# Side-chain changes in an antibody Fv against profilin

The site on metazoan profilin, an actin-binding protein, poses a problem of fit. Aromatic rings from its two terminal helices lie among polar side chains and exposed backbone, so a binder has to cover nonpolar surface without stranding groups that need hydrogen bonds.

The target sequence is: MSWQDYVDKQLLGTKCVTKACIAGLDGAVWAKSDGFEVSKEEVAKLVAGFDNQDILTGSGVTLAGQRYIYLSGTDRVIRAKLGKVGVHCMKTTQAVVVSLYEDPIQPQQAASVVEKLGDYLVSCGY

The starting Fv is: VH: EVQLVQSGAEVKKPGASVKVSCKASGYTFTKHELHWVRQAPGQGLEWIGYIAPYLDFATYARKFQGRVTMTADTSTSTVYMELSSLRSEDTAVYYCARLAKTKRQKDDYWGQGTLVTVSS VL: DVQVTQSPSSLSASVGDRVTITCRSSQSINSPFNLIFISWYLHKPGKAPQLLIYETSNRYSGVPDRFSGSGSGTDFTLTISSLQPEDFATYYCQQHSLFSVTFGQGTKVEIK

A model of the two together, with the target as the first chain:
Amino acid sequence: MSWQDYVDKQLLGTKCVTKACIAGLDGAVWAKSDGFEVSKEEVAKLVAGFDNQDILTGSGVTLAGQRYIYLSGTDRVIRAKLGKVGVHCMKTTQAVVVSLYEDPIQPQQAASVVEKLGDYLVSCGY
Amino acid sequence: EVQLVQSGAEVKKPGASVKVSCKASGYTFTKHELHWVRQAPGQGLEWIGYIAPYLDFATYARKFQGRVTMTADTSTSTVYMELSSLRSEDTAVYYCARLAKTKRQKDDYWGQGTLVTVSS
Amino acid sequence: DVQVTQSPSSLSASVGDRVTITCRSSQSINSPFNLIFISWYLHKPGKAPQLLIYETSNRYSGVPDRFSGSGSGTDFTLTISSLQPEDFATYYCQQHSLFSVTFGQGTKVEIK
Repeated sequence: MSWQDYVDKQLLGTKCVTKACIAGLDGAVWAKSDGFEVSKEEVAKLVAGFDNQDILTGSGVTLAGQRYIYLSGTDRVIRAKLGKVGVHCMKTTQAVVVSLYEDPIQPQQAASVVEKLGDYLVSCGY
Repeated sequence: EVQLVQSGAEVKKPGASVKVSCKASGYTFTKHELHWVRQAPGQGLEWIGYIAPYLDFATYARKFQGRVTMTADTSTSTVYMELSSLRSEDTAVYYCARLAKTKRQKDDYWGQGTLVTVSS
Repeated sequence: DVQVTQSPSSLSASVGDRVTITCRSSQSINSPFNLIFISWYLHKPGKAPQLLIYETSNRYSGVPDRFSGSGSGTDFTLTISSLQPEDFATYYCQQHSLFSVTFGQGTKVEIK
């Protein structure tokens, strides 16, 4: 099992997200789906937005060069959207799980999958 | 109280498969990994792998890749470990266990062990 | 896979002796990318292994205070401050990561 296996099997394999990555809180990408080129700078800004939503409410959530409109957030979960594409991100102790989903996938389906993996990682010390 | 109750001893011939069960009770089955560890006569403890029922996946030690399969039945709170292509060196006591790791996962519980004997 | 190596393989001791067992991990536990946890087990024939120490230095519930664990980086130690008759057993260090678990080869503590 590897970090890439978590992306491929526990995220993409569920068919509840269309793109995903797992990154460290410093912005370093540990694993990602093909073509989802999220930069270190994009992750670092996202991570800062969990503690200070003002960072994201005005400028949006930018992932792989695409800006998404901020919808809501807590200290652990950030949601954003652009058209048919939704964003669900969960922060853990050591990492952030980043996902995109789109029609016909419902927001709750993506949330369930992402938060299930995130809760497991937290229980493991991540 | 947490209990891990394993299936009974097995005698197998080389080349066969064995499937050992571990029934869990006294905790939320889906929230915790279950590990399999064996000890052959005169040898140390050897980790085989774990299954995470919460995520419905298993991870195996490299030595056992391709010969071991772990499954979970959440309706009965039971984990199964199947070891195929058995050899005499697979003779061992097989334990299922919930292993402590950190202060957040500090509980350590072991099944009673299952003797698997592989002989001609 | 992370490897752990114990020293010594066996030792002879008397009741009341101070016993020290060491464990060396092939990888450091200071990496946030790959967290590694060290535990110590006691094992007697015919019984399941018994946890003594988890996360380097935390005594498991019911474990006497004569057992202590320490270490950092790659080097870890189990100490029994005053050996008792029930402590003659084989001791294992264990590394636990997200991806694997590895036991040391064991240290047999025998009566002198």

Nothing here is measured; both structures and outcomes are computed predictions. Numbering runs sequentially along each chain. Binder residues are marked heavy or light, and all others are profilin's. Each candidate is made from the template, the best design so far.

1. The change is heavy leucine 55 to glutamine, in CDR-H2, where the leucine lies against Lys116, Leu117 and Tyr120. For this candidate, predicted binding deteriorates sharply. No reliable pose emerges, but an amide is probably a poor substitute for hydrocarbon against this helix face. The template stays.

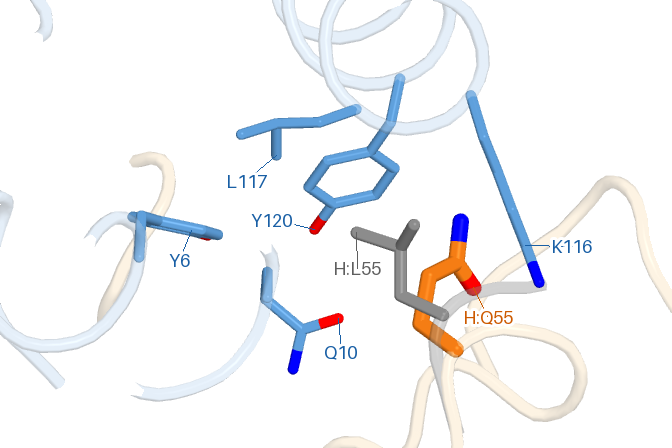
Heavy leucine 55 (gray) to glutamine (orange) is laid onto the template's pose, with profilin's Tyr6, Gln10, Lys116, Leu117 and Tyr120 in blue. Only one of the repeated predictions is pictured each time, with dashes for its possible hydrogen bonds; only those that persist from model to model count as bonds in the text.

2. Heavy leucine 55 to aspartate alters the same contact with Lys116, Leu117 and Tyr120. It appears highly detrimental to modelled binding and is dropped. The pose is again uncertain. Despite the nearby Lys116, stripping water from a carboxylate may cost too much, and both polar replacements suggest a need for nonpolar bulk.

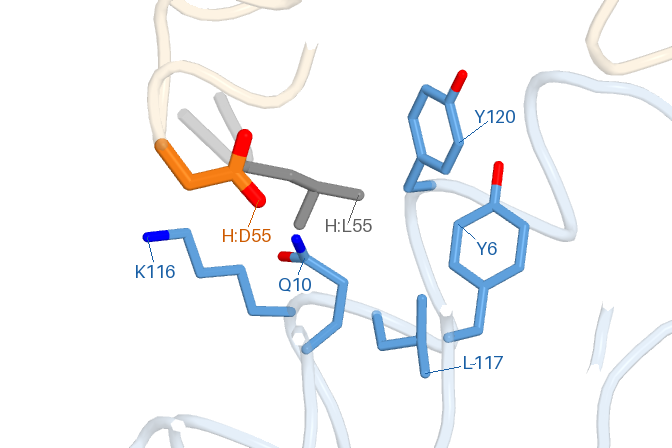
Heavy leucine 55 to aspartate is laid onto the template's pose beside Lys116, Leu117 and Tyr120.

3. Heavy lysine 101 to threonine replaces a CDR-H3 residue that only grazes Cys124. With threonine in place, the binder is predicted to fall far below the template, which stays. It cannot be placed with confidence, and so slight a contact does not explain the loss.

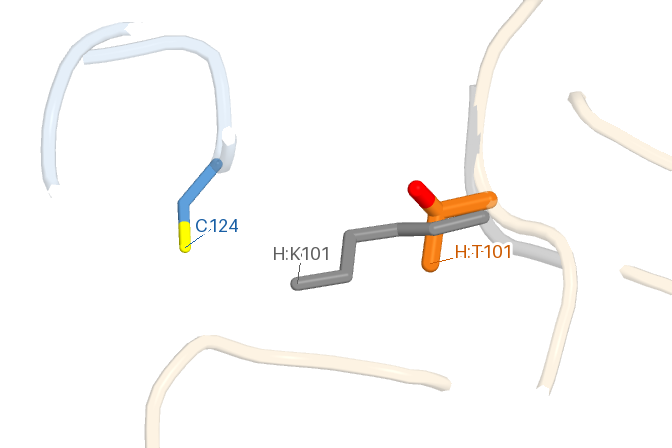
Heavy lysine 101 to threonine is shown beside Cys124.

4. Heavy glutamine 105 to asparagine shortens a CDR-H3 side chain that rests on Ser123 and hydrogen-bonds to it. The computed effect on binding is about neutral, and the template stays. Asparagine only brushes Ser123, and light Phe33 stops packing against Trp3, so neither contact seems essential.

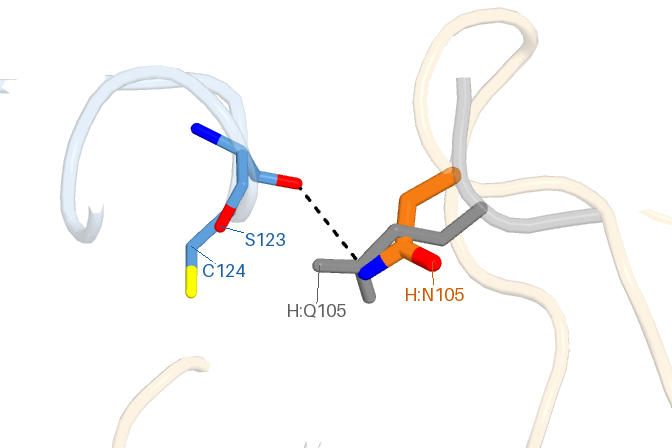
Heavy glutamine 105 to asparagine is shown with Ser123 and Cys124.

5. Heavy tyrosine 54 to leucine comes with light leucine 35 to proline. The tyrosine covers Lys116 and Tyr120, with a backbone hydrogen bond to Lys116; the CDR-L1 leucine covers Gly125 and Tyr126, with one to Tyr126. When both are applied, modelled binding weakens greatly, and neither is kept. There is no dependable pose. Proline may disturb the backbone bond to Tyr126, but either change could be responsible.

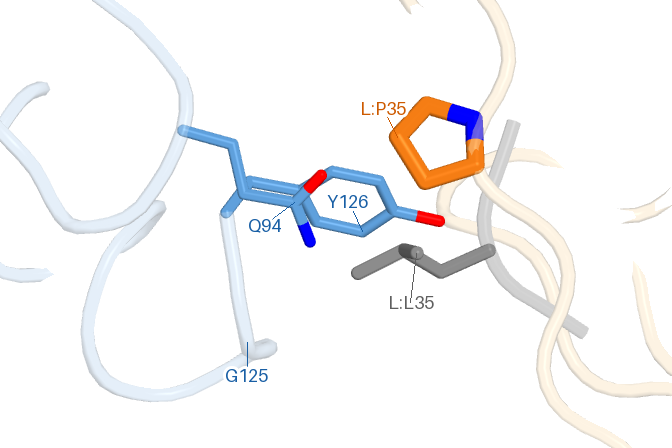
Light leucine 35 to proline is shown with Gln94, Gly125 and Tyr126.

6. Light phenylalanine 33 to tyrosine accompanies light phenylalanine 99 to tyrosine. The first meets Trp3 and Trp30, with a backbone hydrogen bond to Trp3; the second, in CDR-L3, spans Met1, Ser2, Trp3 and Tyr6. Should both be made, recognition is expected to deteriorate, so the template stays. Light Tyr33 loses its Trp3 packing, light Tyr99 retains only Met1 and Ser2, and other contacts shift both ways. The added hydroxyls may hinder close approach to the aromatic patch.

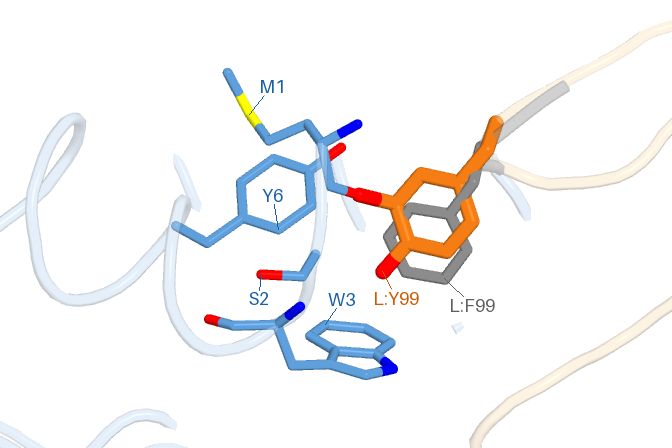
Light phenylalanine 99 to tyrosine is shown with Met1, Ser2, Trp3 and Tyr6.

7. Heavy lysine 101 to tyrosine is paired with light leucine 98 to tyrosine. The lysine skims Cys124, while the leucine sits among Trp3, Tyr6, Tyr120, Cys124 and Tyr126. For this pair, predicted binding deteriorates severely, and both are dropped. No trustworthy pose results. A ring may crowd the leucine's niche, although the two effects cannot be separated.

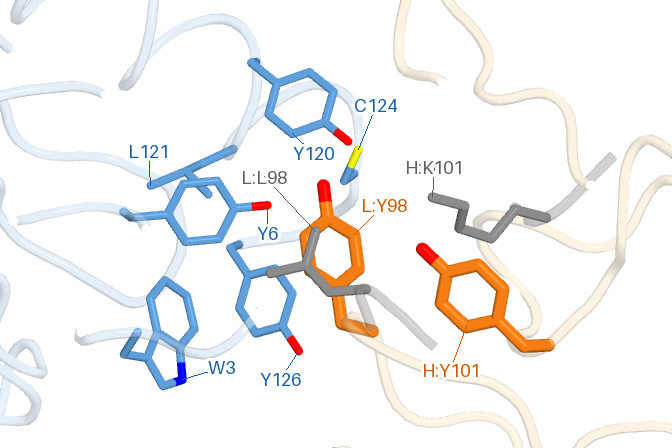
Light leucine 98 to tyrosine and heavy lysine 101 to tyrosine are shown with Trp3, Tyr6, Tyr120, Cys124 and Tyr126.

8. Light phenylalanine 99 to proline replaces the ring lying across Met1, Ser2, Trp3 and Tyr6. It appears strongly detrimental to computed binding and is not kept. The pose is unresolved; proline probably gives up broad coverage and may also bend CDR-L3.

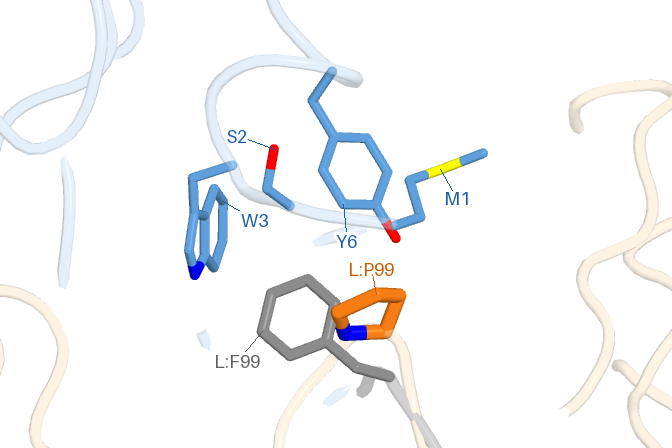
Light phenylalanine 99 to proline is shown with Met1, Ser2, Trp3 and Tyr6.

9. Heavy tyrosine 50 to tryptophan joins light phenylalanine 99 to threonine. The tyrosine hydrogen-bonds to Tyr120, and the phenylalanine covers profilin's N-terminal patch. With these in place, the binder is predicted to underperform the template by far, and neither is retained. No pose is convincing. Losing either the hydroxyl or the phenyl ring could account for it.

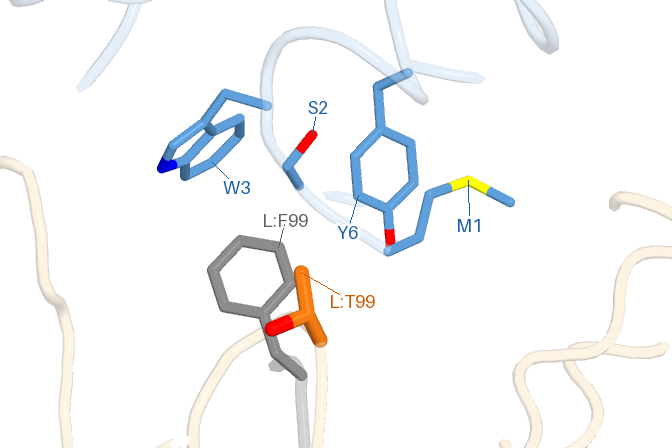
Light phenylalanine 99 to threonine is shown with Met1, Ser2, Trp3 and Tyr6.

10. Light phenylalanine 33 to tyrosine now comes alone, at the contact with Trp3 and Trp30. Its predicted effect on binding is roughly neutral, and the template stays. Tyrosine keeps Trp30 and the backbone bond while losing the Trp3 packing. This points to light Tyr99, alone or in combination, as the liability in candidate 6.

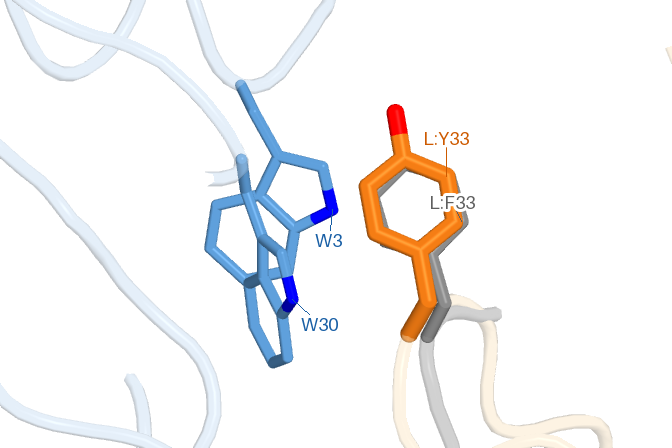
Light phenylalanine 33 to tyrosine is shown with Trp3 and Trp30.

11. Heavy glutamine 105 to isoleucine and light phenylalanine 33 to leucine replace, respectively, a hydrogen-bond partner of Ser123 and the ring against Trp3 and Trp30. When they are applied, binding is expected to weaken, so both are dropped. Without a reliable pose or either change tested alone, the cause remains open.

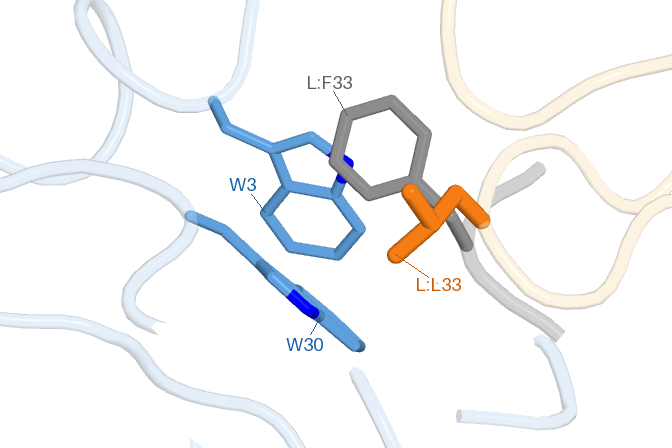
Light phenylalanine 33 to leucine is shown with Trp3 and Trp30.

12. Light leucine 35 to asparagine puts an amide where leucine covers Gly125 and Tyr126. Should it be made, recognition is predicted to deteriorate, and the template stays. Asparagine keeps the Tyr126 contacts and hydrogen-bonds to Gln94, and light Leu98 gains contacts too. However, Gly125 is released and heavy Tyr54 and heavy Phe57 leave Tyr120, which apparently outweighs the gains.

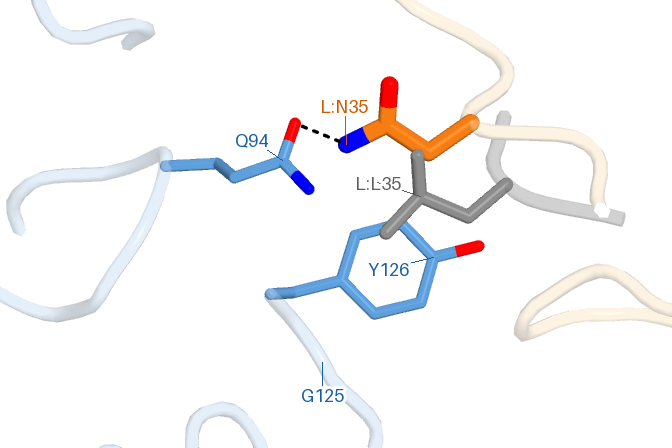
Light leucine 35 to asparagine is shown with Gln94, Gly125 and Tyr126.

13. Heavy phenylalanine 57 to methionine replaces a CDR-H2 ring touching Met1, Tyr6 and Tyr120. For this candidate, predicted binding improves, and it becomes the template. Methionine keeps those partners and also reaches Gln10, probably because a flexible nonpolar chain follows the surface better than a rigid ring.

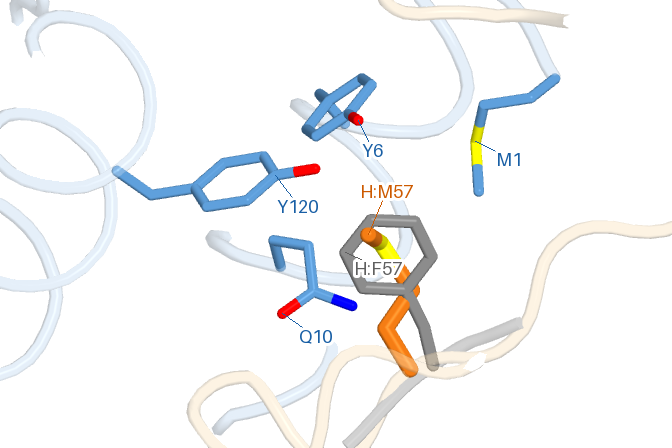
Heavy phenylalanine 57 to methionine is shown with Met1, Tyr6, Gln10 and Tyr120.

14. Light phenylalanine 33 to proline revisits the contact with Trp3 and Trp30. It appears beneficial to modelled binding and joins heavy Met57 in the template. Proline retains both tryptophans and the backbone bond to Trp3, adding another to Tyr126. Light Pro32 now meets Trp30 and Gln94, and heavy Thr102 bonds to the Ser123 backbone, though some other heavy-chain contacts lapse. Adjacent prolines may hold CDR-L1 in a complementary shape.

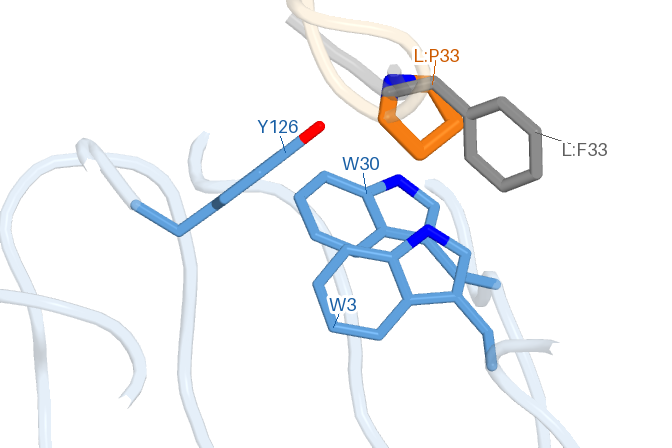
Light phenylalanine 33 to proline is shown with Trp3, Trp30 and Tyr126.

15. Light proline 33 to histidine replaces the residue now lying against both tryptophans and backbone-bonded to Trp3 and Tyr126. With histidine in place, the binder is predicted to trail the template badly, so proline stays. The Tyr126 bond and Trp3 packing disappear, and light Pro32 leaves Gln94. Since tyrosine sheds Trp3 packing harmlessly in candidate 10, loop shape is the likelier explanation.

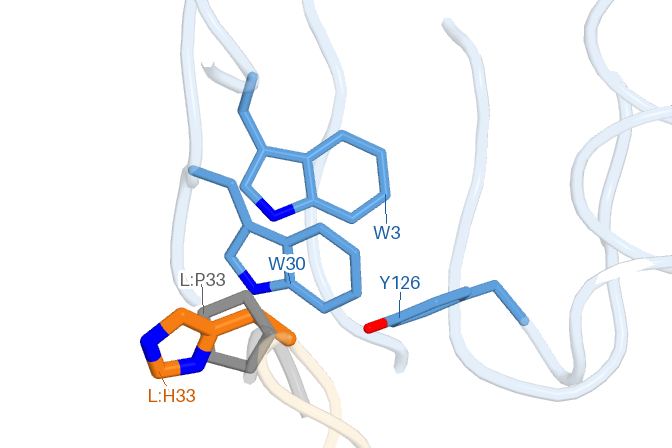
Light proline 33 to histidine is shown with Trp3, Trp30 and Tyr126.

16. Heavy threonine 102 to asparagine comes with light leucine 98 to isoleucine. The threonine bonds to the Ser123 backbone and touches Cys124; the leucine contacts Trp3, Tyr6, Leu121, Cys124 and Tyr126. The computed effect on binding is an improvement, and both enter the template. Asparagine keeps only the Ser123 bond, while isoleucine adds Tyr120 packing and a backbone bond to Tyr6. Hydrogen bonds form from heavy Tyr50 to Tyr6 and heavy Lys101 to Ser123, as those from heavy Glu33 to Tyr120 and heavy Gln105 to Ser123 go. Isoleucine's branching may suit the niche, but neither change can be credited alone.

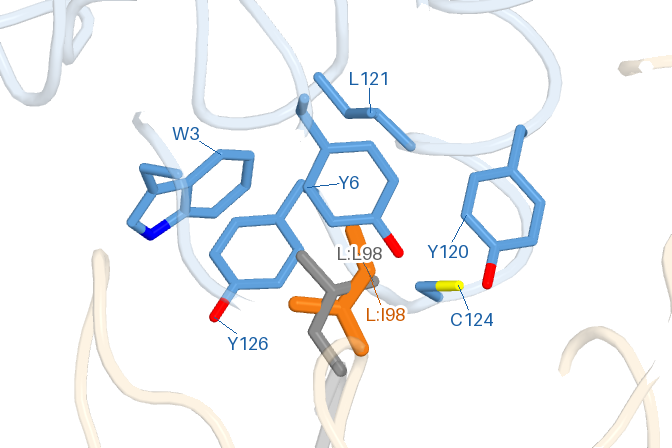
Light leucine 98 to isoleucine is shown with Trp3, Tyr6, Tyr120, Leu121, Cys124 and Tyr126.

17. Light isoleucine 98 to tyrosine alters the residue amid Trp3, Tyr6, Tyr120, Leu121, Cys124 and Tyr126. When it is applied, predicted binding weakens greatly, and isoleucine stays. Tyrosine keeps most partners but loses Tyr120, as does heavy Met57, and heavy Tyr50 loses its bonds to Tyr6 and Tyr120. Although heavy Glu33 and heavy Tyr54 regain contacts, the larger ring probably unsettles the centre of the interface, consistent with candidate 7.

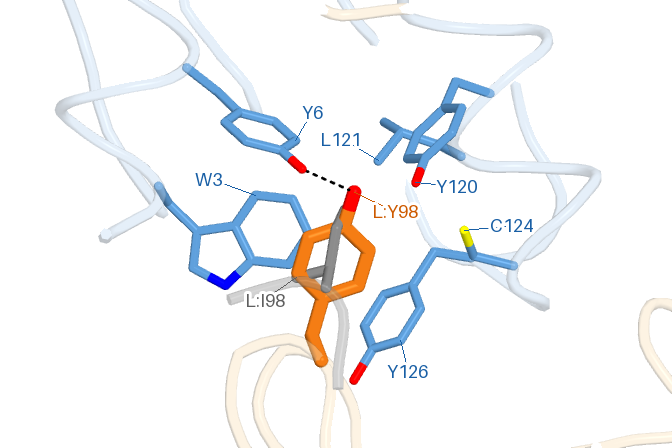
Light isoleucine 98 to tyrosine is shown with Trp3, Tyr6, Tyr120, Leu121, Cys124 and Tyr126.

The best design overall is candidate 16, carrying heavy Met57, heavy Asn102, light Pro33 and light Ile98. Its interface is confidently modelled, and its predicted binding is far better than the starting design's.

Its sequence is: VH: EVQLVQSGAEVKKPGASVKVSCKASGYTFTKHELHWVRQAPGQGLEWIGYIAPYLDMATYARKFQGRVTMTADTSTSTVYMELSSLRSEDTAVYYCARLAKNKRQKDDYWGQGTLVTVSS VL: DVQVTQSPSSLSASVGDRVTITCRSSQSINSPPNLIFISWYLHKPGKAPQLLIYETSNRYSGVPDRFSGSGSGTDFTLTISSLQPEDFATYYCQQHSIFSVTFGQGTKVEIK

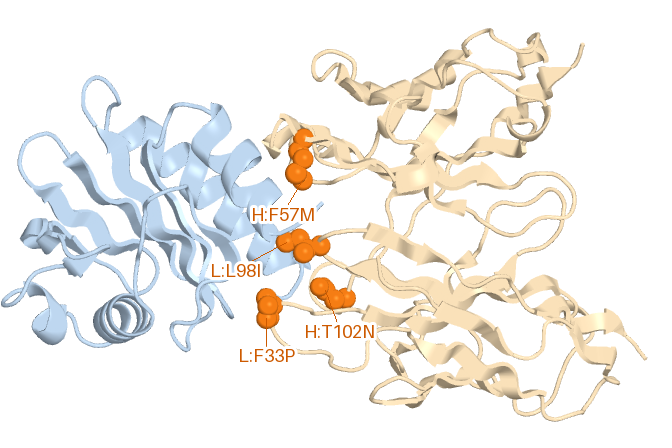
The final complex shows profilin in pale blue and the Fv in pale orange, with side chains that differ from the start as orange spheres.

Against this target, the predictions favor close nonpolar coverage of Trp3, Tyr6, Tyr120 and Tyr126. That means a branched aliphatic residue at light 98, phenylalanine at light 99, leucine at heavy 55 and light 35, flexible methionine at heavy 57, and proline at light 33 beside the tryptophans. The favored design sets its polar groups against specific partners: heavy Tyr50 bonds to Tyr6 and Tyr120, and heavy Lys101 and heavy Asn102 bond to Ser123, while heavy 105 tolerates a shorter amide in the starting design.

The predictions disfavor polar replacements at heavy 55 and light 35, threonine at heavy 101, tyrosine at light 98, proline at light 99, and histidine in place of light Pro33. An extra hydrogen bond at the rim seems a poor trade when it loosens the packing around Tyr120.